# ComGF and a nanobody: side chains at a helix-and-strand surface

The surface considered here belongs to ComGF, a competence protein from Lactobacillales, possibly seen as a single domain. A nanobody covers part of a long target helix and the neighboring strands and loops. Everything reported below, structures and outcomes alike, is a computed prediction that no experiment has tested. Residues are numbered sequentially along each chain.

Target sequence: MQQQLQRTKEKEWEVFLIQLEYELKDDYFVKVADNTLYLKSERGEEVLIQPYQTMVRKRKNGGHQPMLTDVASFTLRKEKEQIQLEVVFLNGYKRWGQWEIQTA

Starting nanobody: EVQLVESGGGTVQPGGSLRLSCEVSGTTYSILLQGWDRQAPGKQRELVATILDNGFIVYADSVKGRFAISRDKDKNTVYLEMNNLKPEDTAVYYCDVKLFDYATGLSESSWGQGTQVTVSS

Computed backbone of the complex, before any changes:
């Protein structure tokens, strides 16, 4: 069971990365503020990827979609044309990523 | 208590097909994701297919185009259709679920006992 729990968290992270890459490809970048990624769909809908309680969620059209759970901190910043991300989970594990952004 | 009921494994020749199923019961938490990992002898577990509550689907590159995951929301059951099976698909396939409490954002994971799939040539 400890090994199975760790594998499930790794799987959740892998799926989160794929979802995030999909959003960054399909949506226009607006800004990063308050550890929140602001995007806009082709229809002009606001899309947020943000920390909320102990999760990272996507908000679109009033919807609420968890993307990552058991999150202690979610730090997001923009450096030039790149977004950089650090997640610390409640169990102390850390994950990091960076992506190039498409600007409007 | 969360319970996962797995079925559908077996032995087939290369090119054959199998269908796995996994039913989740015994929980009031929301299901964030549900799917399968697999573990071949001497290898690490790897993701095979996962479906999220909003319908987003992830496949391992090695199974794209051959495997299809689907969900019956009324029964909290997912199915994995495995077609054109190859010897390298031989593994124990573990159903898994990530449960989620919207009030706290905390999660709980559960795994099935595993289902042997053998593709012999």
């Amino acid at each position: 069971m400890q090994q199975q729990l760790q594998r499930t968290k790794e799987k959740e992270w892998e799926v989160f990365l794929i979802q995030l890459e999909y959003e960054l490809k399909d949506d226009y970048f607006v800004k990063v503020a308050d550890n929140t990624l602001y995007l806009k769909s082709e229809r002009g809908e606001e899309v947020l990827i943000q920390p909320y309680q102990t999760m990272v969620r996507k908000r679109k059209n009033g919807g609420h979609q968890p993307m990552l759970t058991d999150v202690a901190s979610f730090t997001l910043r923009k450096e030039k044309e790149q977004i950089q991300l650090e997640v610390v989970f409640l169990n102390g594990y850390k994950r990091w990523g960076q992506w190039e952004i498409q600007t409007a | 208590e969360v319970q996962l009921v797995e079925s559908g494994g077996g032995t087939v020749q290369p090119g054959g097909s199998l269908r796995l199923s996994c039913e989740v019961s015994g929980t009031t938490y929301s299901i964030l994701l549900q799917g399968w990992d697999r573990q071949a002898p001497g290898k690490q577990r790897e993701l095979v297919a996962t479906i999220l509550d909003n319908g987003f689907i992830v496949y391992a590159d090695s199974v794209k185009g051959r495997f299809a995951i689907s969900r019956d929301k009324d029964k909290n059951t997912v199915y994995l259709e495995m077609n054109n099976l190859k010897p390298e698909d031989t593994a124990v396939y573990y159903c898994d679920v990530k449960l989620f409490d919207y009030a706290t954002g905390l999660s709980e994971s559960s795994w099935g006992q595993g289902t042997q799939v053998t593709v012999s040539s």

In the starting model, the helix offers a mixed face: the target's Arg7, Lys9 and Lys11 bring positive charge, Glu12 brings negative charge, and Val15, Ile18, Gln19 and Tyr22 form a greasier stretch. The binder's CDR2 lies along that stretch through Leu52, Phe56 and Val58, while its Thr50 hydrogen-bonds to the target's Lys11. CDR3 reaches the strands, where binder Phe100 and Tyr102 meet the target's Met55, His64, Pro66 and Thr69, and binder Ser107 hydrogen-bonds to the target's Thr69 and Asp70. Each mutant below is compared with the parent, the best design so far.

1. The first mutant carries isoleucine in place of Val58 (CDR2), serine in place of Asp96 and threonine in place of Ser110 (both CDR3). It scores below the parent, which is kept. Ile58 adds the target's Val15 to the existing contact with Ile18, but Ser96 keeps only a hydrogen bond to Lys11 where Asp96 had a salt bridge. The lost charge may cost something in this parent. Residue 110 has no steady target contact either way.

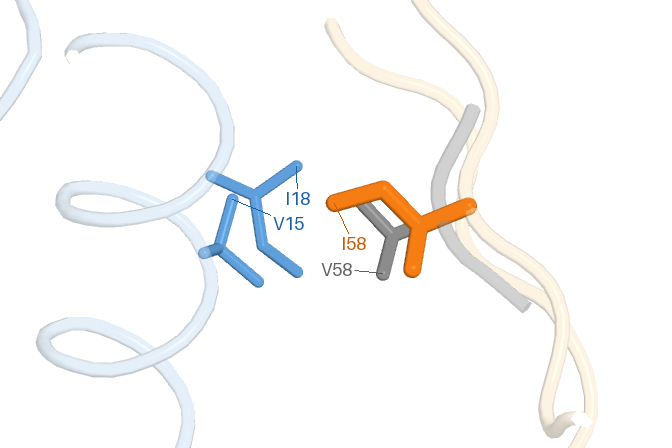
Isoleucine in place of Val58 (old side chain gray, new one orange), beside the target's Val15 and Ile18 (blue). Each close-up shows one of several predicted models, with close polar atoms joined by dashes; the text goes by what most predictions agree on, which may be fewer bonds.

2. Here lysine takes the place of Leu32 (CDR1), tryptophan that of Thr50 (CDR2) and histidine that of Leu106 (CDR3). The combination is predicted to be strongly damaging, and the parent stands. Leu32 rests on the target's Pro66, and Thr50 hydrogen-bonds to Lys11. The mutant complex is not placed with confidence, so its new contacts cannot be read. A charged lysine is probably a poor partner for proline, though the three substitutions are not separated.

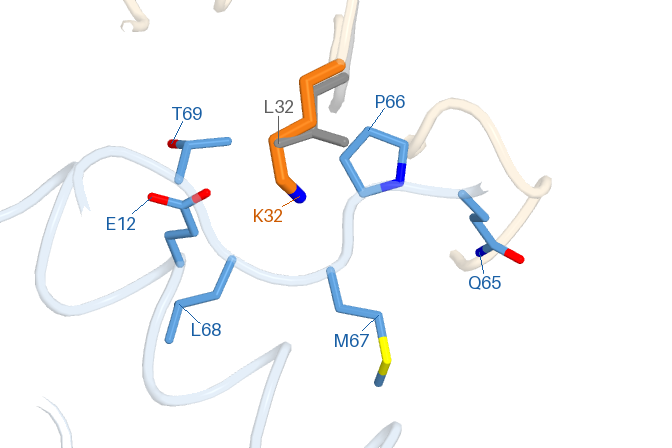
Lysine in place of Leu32, with the target's Glu12, Gln65, Pro66, Met67, Leu68 and Thr69.

3. The substitutions are phenylalanine in place of Thr50, histidine in place of Asn54 (both CDR2) and lysine in place of Ser107 (CDR3). This mutant scores far below the parent, which remains in use. All three original residues hydrogen-bond to the target: Thr50 to Lys11, Asn54 to Gln65, and Ser107 to Thr69 and Asp70. Phenylalanine's side chain cannot form such a bond, which may contribute, but the model offers no reliable view of what replaces these contacts.

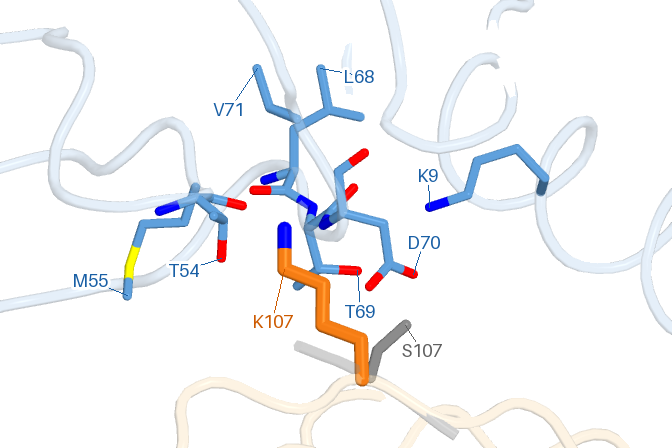
Lysine in place of Ser107, laid onto the parent's pose, with the target's Lys9, Thr54, Met55, Leu68, Thr69, Asp70 and Val71.

4. Three CDR2 positions change: tyrosine in place of Thr50, lysine in place of Asp53 and leucine in place of Val58. The prediction is again strongly damaging, so the parent is unchanged. Thr50 sits at the target's Lys11 and Val58 at Ile18, while Asp53 makes no steady contact. The mutant's own interface is too uncertain to interpret. Tyrosine is much larger than threonine, and limited room at position 50 is a plausible but unproven reason.

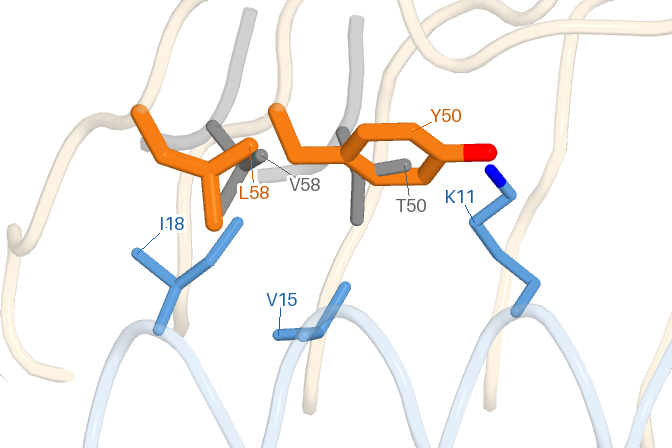
Leucine in place of Val58 and tyrosine in place of Thr50, with the target's Lys11, Val15 and Ile18.

5. In CDR3, leucine replaces Lys98, aspartate replaces Ser109 and threonine replaces Ser110. The mutant scores above the parent and becomes the new parent, with all three substitutions carried forward. Lys98 had a salt bridge with the target's Glu12 but also lay near the like-charged Lys9; Leu98 still packs against Glu12. Asp109 adds a hydrogen bond to Thr8, and the unchanged Ser107 gains one to Lys9. Relief of the repulsion at Lys9 may help, but the credit cannot be divided.

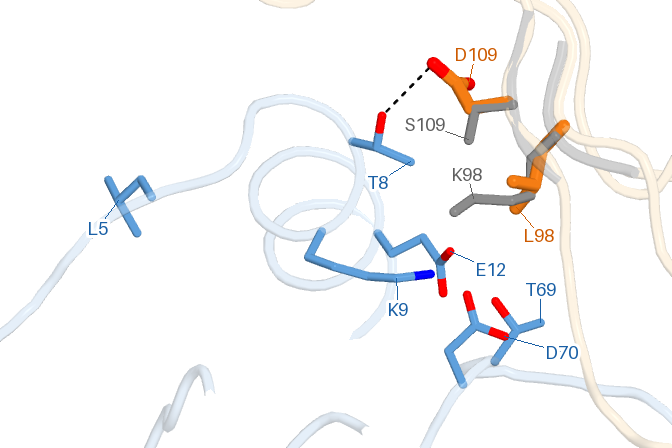
Leucine in place of Lys98 and aspartate in place of Ser109, with the target's Leu5, Thr8, Lys9, Glu12, Thr69 and Asp70.

6. Threonine stands in place of Phe56 (CDR2), and glutamine in place of Leu106 (CDR3). Scoring below the parent, this mutant is set aside. Phe56 spans the target's Ile18, Gln19 and Tyr22, whereas Thr56 reaches only Tyr22. Leu106 made just slight contact, and Gln106 makes none that lasts. Ser107 also loses its hydrogen bond to Lys9 and a backbone one to Asp70. The smaller side chain at 56 probably covers too little of the helix.

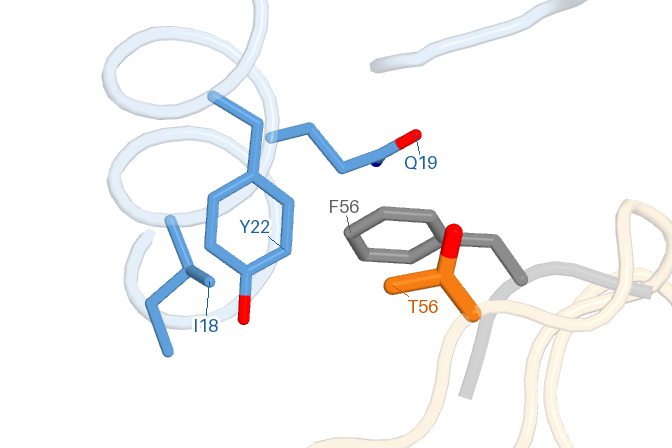
Threonine in place of Phe56, with the target's Ile18, Gln19 and Tyr22.

7. The next mutant has alanine in place of Thr50, tryptophan in place of Phe56 (both CDR2) and alanine in place of Ser107 (CDR3). It is predicted to be severely damaging, and the parent is retained. Trp56 keeps the target's Gln19 but gives up Ile18 and Tyr22. Ala107 still touches Thr69, yet the hydrogen bonds to Lys9, Thr69 and Asp70 are gone. Alanine's side chain cannot hydrogen-bond, a likely part of the loss. A new contact between binder Leu33 and the target's Val15 does not make up for it.

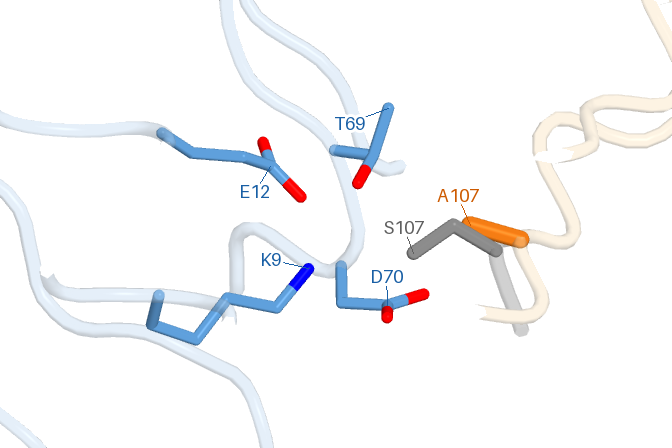
Alanine in place of Ser107, with the target's Lys9, Glu12, Thr69 and Asp70.

8. Tyrosine replaces Phe56 (CDR2) and isoleucine replaces Leu98 (CDR3). The outcome is a score below the parent, which stays. Tyr56 gains a hydrogen bond to the target's Glu23 but keeps only Gln19 of its earlier packing partners. Ile98 still meets Glu12, and binder Tyr102 loses Pro66. The added polar group may not repay the lost packing on the helix.

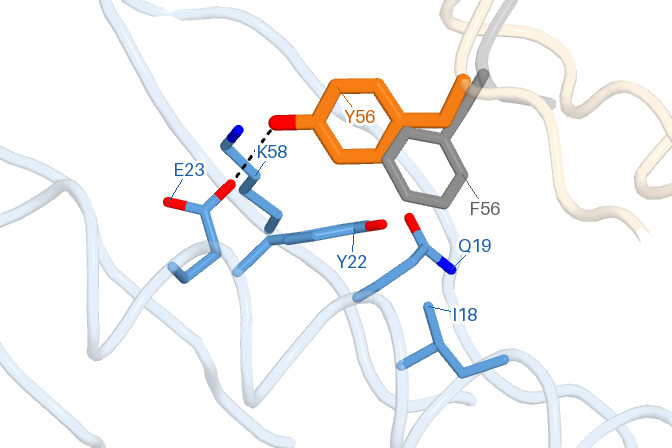
Tyrosine in place of Phe56, with the target's Ile18, Gln19, Tyr22, Glu23 and Lys58.

9. CDR3 receives leucine in place of Thr104, lysine in place of Gly105 and arginine in place of Ser107. Such a mutant is predicted to be far worse than the parent and is not adopted. The backbones of Thr104 and Gly105 had hydrogen-bonded to the target's Thr54, and that of Gly105 also to Asp70; these bonds disappear. Lys105 turns to Gln53. Arg107 forms salt bridges with Glu12 and Asp70 but approaches Lys9, where like charges may repel. New contacts alone evidently do not secure a better score.

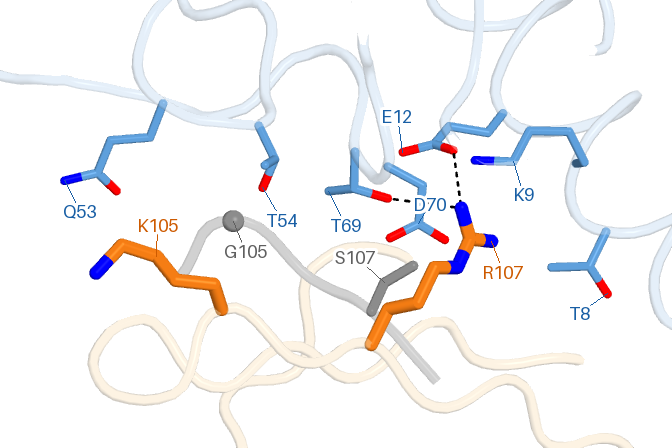
Arginine in place of Ser107 and lysine in place of Gly105, with the target's Thr8, Lys9, Glu12, Gln53, Thr54, Thr69 and Asp70.

10. Also in CDR3, tyrosine is placed at Leu98, leucine at Thr104 and lysine at Asp109. The parent survives, for this mutant scores far below it. Leu98 had packed against the target's Glu12, Thr104 had used its backbone to reach Thr54, and Asp109 had hydrogen-bonded to Thr8. The new arrangement cannot be modelled with confidence. Lys109 reverses a charge beside Thr8, whose sequence neighbors are Arg7 and Lys9, so repulsion is one possible factor.

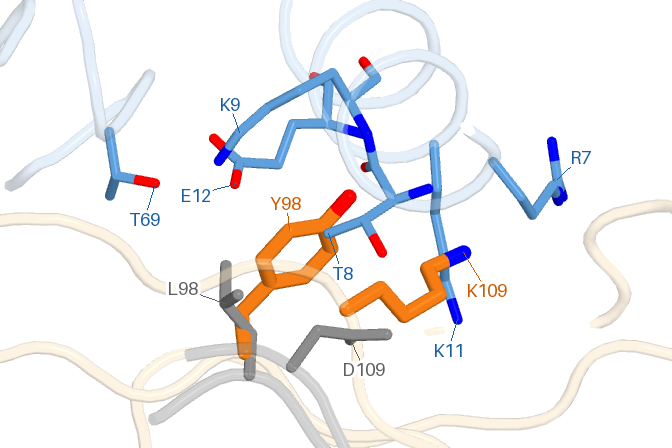
Tyrosine in place of Leu98 and lysine in place of Asp109, laid onto the parent's pose, with the target's Arg7, Thr8, Lys9, Lys11, Glu12 and Thr69.

11. Valine comes in for Phe56 (CDR2), phenylalanine for Asp96 and tyrosine for Phe100 (both CDR3). Together they are predicted to be damaging, and the parent is kept. Val56 has no steady contact with the target, probably because it is much smaller than phenylalanine. Phe96 still packs on Lys11 but lacks the salt bridge. Tyr100 holds Pro66 and Thr69 while losing Met55, and binder Tyr102 drops its contact with Pro66.

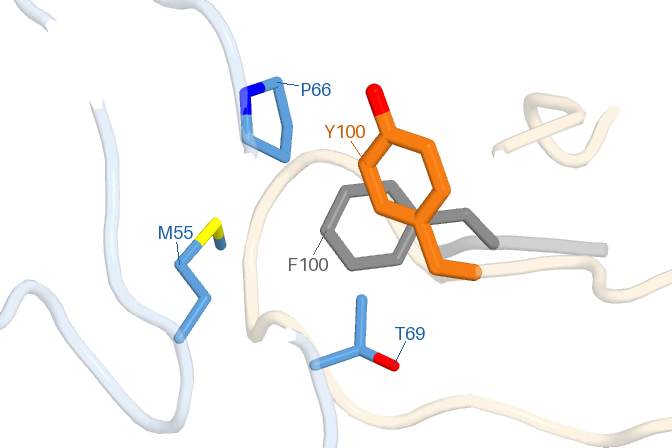
Tyrosine in place of Phe100, with the target's Met55, Pro66 and Thr69.

12. Phenylalanine in place of Leu52 (CDR2) is combined with threonine in place of Asp96 and threonine in place of Tyr102 (both CDR3). The mutant scores far below the parent, so nothing is carried forward. Leu52 packs on the target's Val15 and Gln19, Asp96 pairs with Lys11, and Tyr102 covers His64 and Pro66. No trustworthy pose shows what follows. Threonine lacks the aromatic ring that covers His64 and Pro66, which may account for part of the drop.

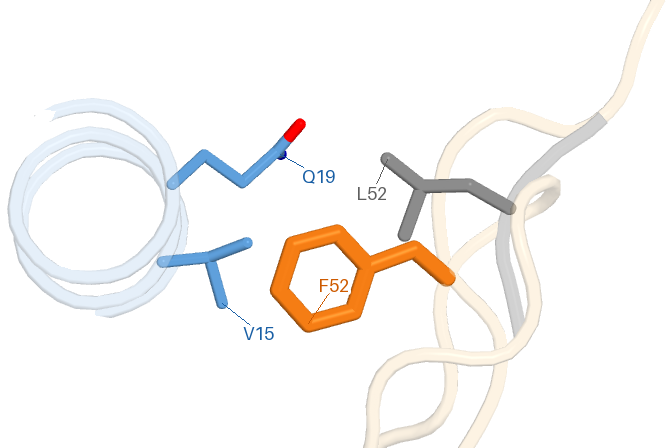
Phenylalanine in place of Leu52, with the target's Val15 and Gln19.

13. This mutant pairs isoleucine in place of Val58 (CDR2) with asparagine in place of Asp96 (CDR3). It falls below the parent, which continues. On contacts alone the result is puzzling: Ile58 touches both Val15 and Ile18 of the target, Asn96 keeps packing and a hydrogen bond at Lys11, and binder Tyr102 gains a hydrogen bond to the backbone of His64. What is missing is the negative charge at 96, a possible cost in this parent.

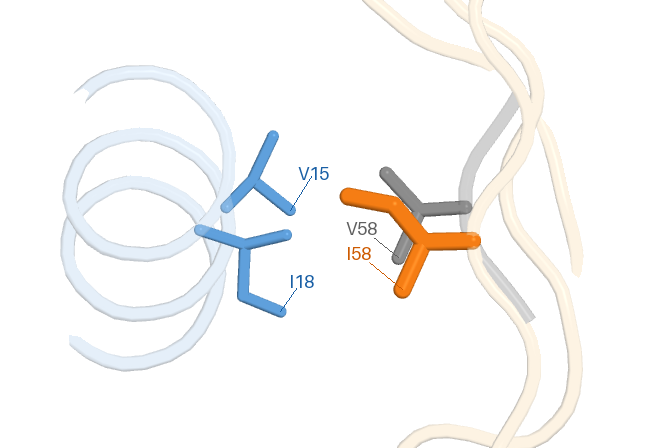
Isoleucine in place of Val58, with the target's Val15 and Ile18.

14. Aspartate in place of Asn54 (CDR2) accompanies phenylalanine in place of Leu98 (CDR3). The pair is predicted to be damaging, leaving the parent as it was. Asp54 gains a salt bridge with the target's Lys58 and still packs on Gln65. Phe98, however, leaves Glu12 for Thr69, and Ser107 loses hydrogen bonds to Lys9 and Asp70. The larger ring at 98 may disturb its surroundings, though the pair is not tested apart.

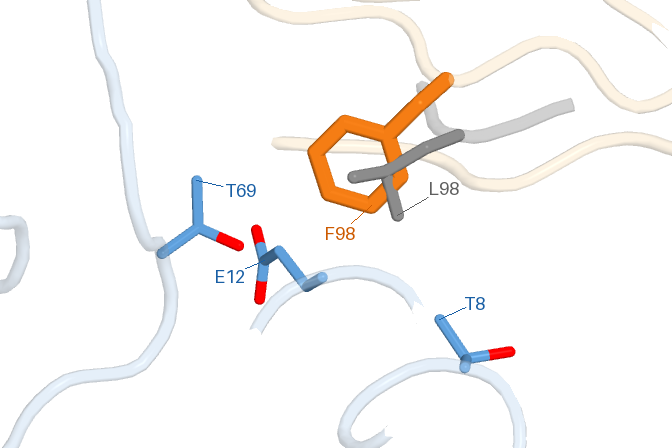
Phenylalanine in place of Leu98, with the target's Thr8, Glu12 and Thr69.

15. Tyrosine replaces Leu33 (CDR1), while aspartate replaces Asn54 and isoleucine replaces Val58 (both CDR2). Predicted to be advantageous, the mutant becomes the parent and passes on all three substitutions. Leu33 had only grazed the target's Lys11; Tyr33 packs on Lys11 and Val15. Ile58 also reaches Val15 alongside Ile18. Asp54 keeps its packing on Gln65 without the hydrogen bond, and binder Asp37 loses its salt bridge with Arg7. Broader cover over Val15 is a reasonable explanation for the gain, shared among the changes.

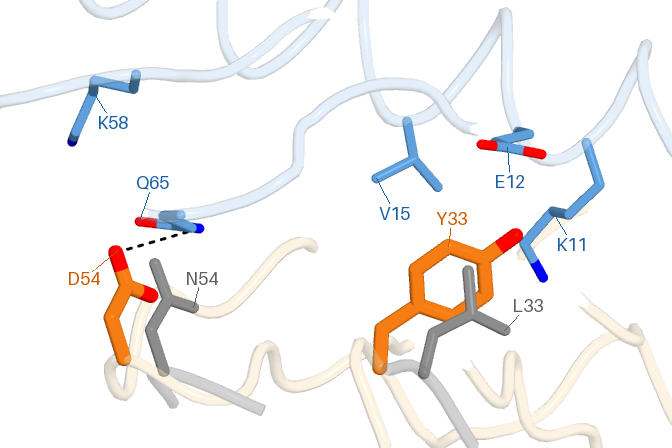
Aspartate in place of Asn54 and tyrosine in place of Leu33, with the target's Lys11, Glu12, Val15, Lys58 and Gln65.

16. Histidine is introduced at Tyr33 (CDR1) and at Phe56 (CDR2), with tryptophan at Ser107 (CDR3). The score lies far below the parent's, and the parent holds. Tyr33 packs on the target's Lys11 and Val15, Phe56 on Gln19 and Tyr22, and Ser107 hydrogen-bonds to Thr69 and Asp70. The replacements have no dependable modelled position. Tryptophan is far bulkier than serine and may not fit at 107, but the histidines could matter as much.

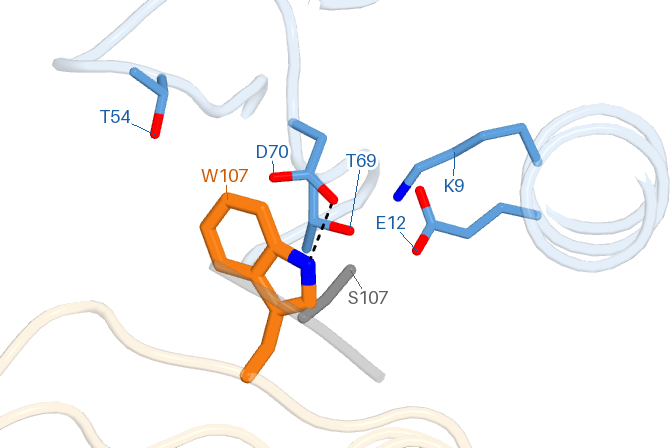
Tryptophan in place of Ser107, with the target's Lys9, Glu12, Thr54, Thr69 and Asp70.

17. Phenylalanine in place of Tyr29 (CDR1) joins serine in place of Asp96 (CDR3). This mutant scores above the parent and replaces it, carrying both substitutions. Residue 29 has no steady target contact before or after. Ser96 barely reaches the target's Lys11, giving up a salt bridge, while binder Asp37 now packs on Lys11 and Arg45 on Met1 and Leu5. Framework contacts may offset the loss, but the contacts do not fully explain the gain.

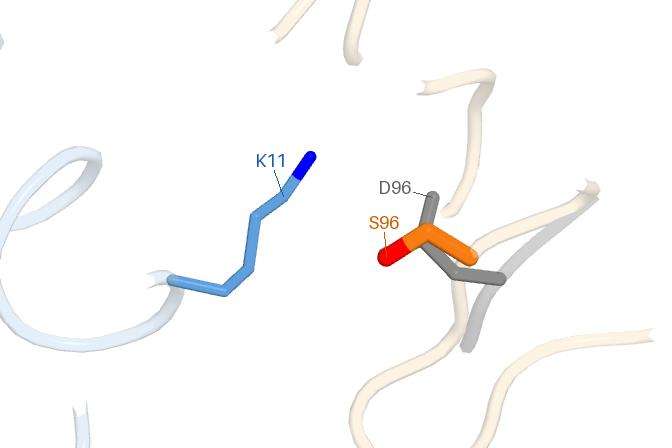
Serine in place of Asp96, with the target's Lys11.

The last mutant is the best design overall, and it is predicted to be far better than the starting nanobody. It differs from the start by Phe29, Tyr33, Asp54, Ile58, Ser96, Leu98, Asp109 and Thr110.

Final nanobody: EVQLVESGGGTVQPGGSLRLSCEVSGTTFSILYQGWDRQAPGKQRELVATILDDGFIIYADSVKGRFAISRDKDKNTVYLEMNNLKPEDTAVYYCSVLLFDYATGLSEDTWGQGTQVTVSS

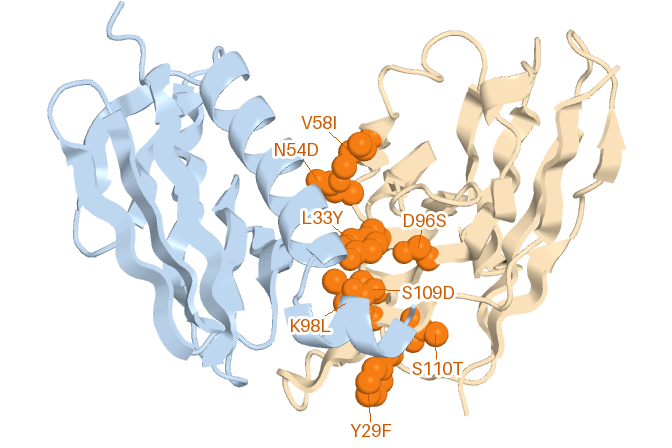
The whole final complex, with the target pale blue, the binder pale orange and the side chains that differ from the start shown as orange spheres.

What does this target want from a binder? Along the helix, the predictions favor hydrophobic cover: leucine at 52, phenylalanine at 56 and isoleucine at 58, with tyrosine at 33 over Lys11 and Val15. Five replacements of Phe56 all score lower, though always in company. Ile58 appears in both weaker and stronger mutants, so its benefit depends on its partners or is small.

At the strands, the predictions favor keeping Phe100 and Tyr102 against Pro66 and its neighbors, and a small, hydrogen-bonding serine at 107; lysine, alanine, arginine and tryptophan there all belong to strongly damaging combinations. Thr50 likewise is best left alone, since large aromatics and alanine both accompany heavy losses.

Charge needs care near the target's Lys9 and Lys11. Leucine at 98 and aspartate at 109 come with a gain, whereas isoleucine, tyrosine and phenylalanine at 98 and lysine at 109 come with losses. Position 96 depends on context: serine there accompanies a loss in one parent and a gain in another, where Asp37 also engages Lys11. The patterns to avoid are bulk at 50 or 107, small or polar substitutes at 56, and added positive charge in CDR3. Because every mutant combines several substitutions, these remain tendencies, not isolated effects.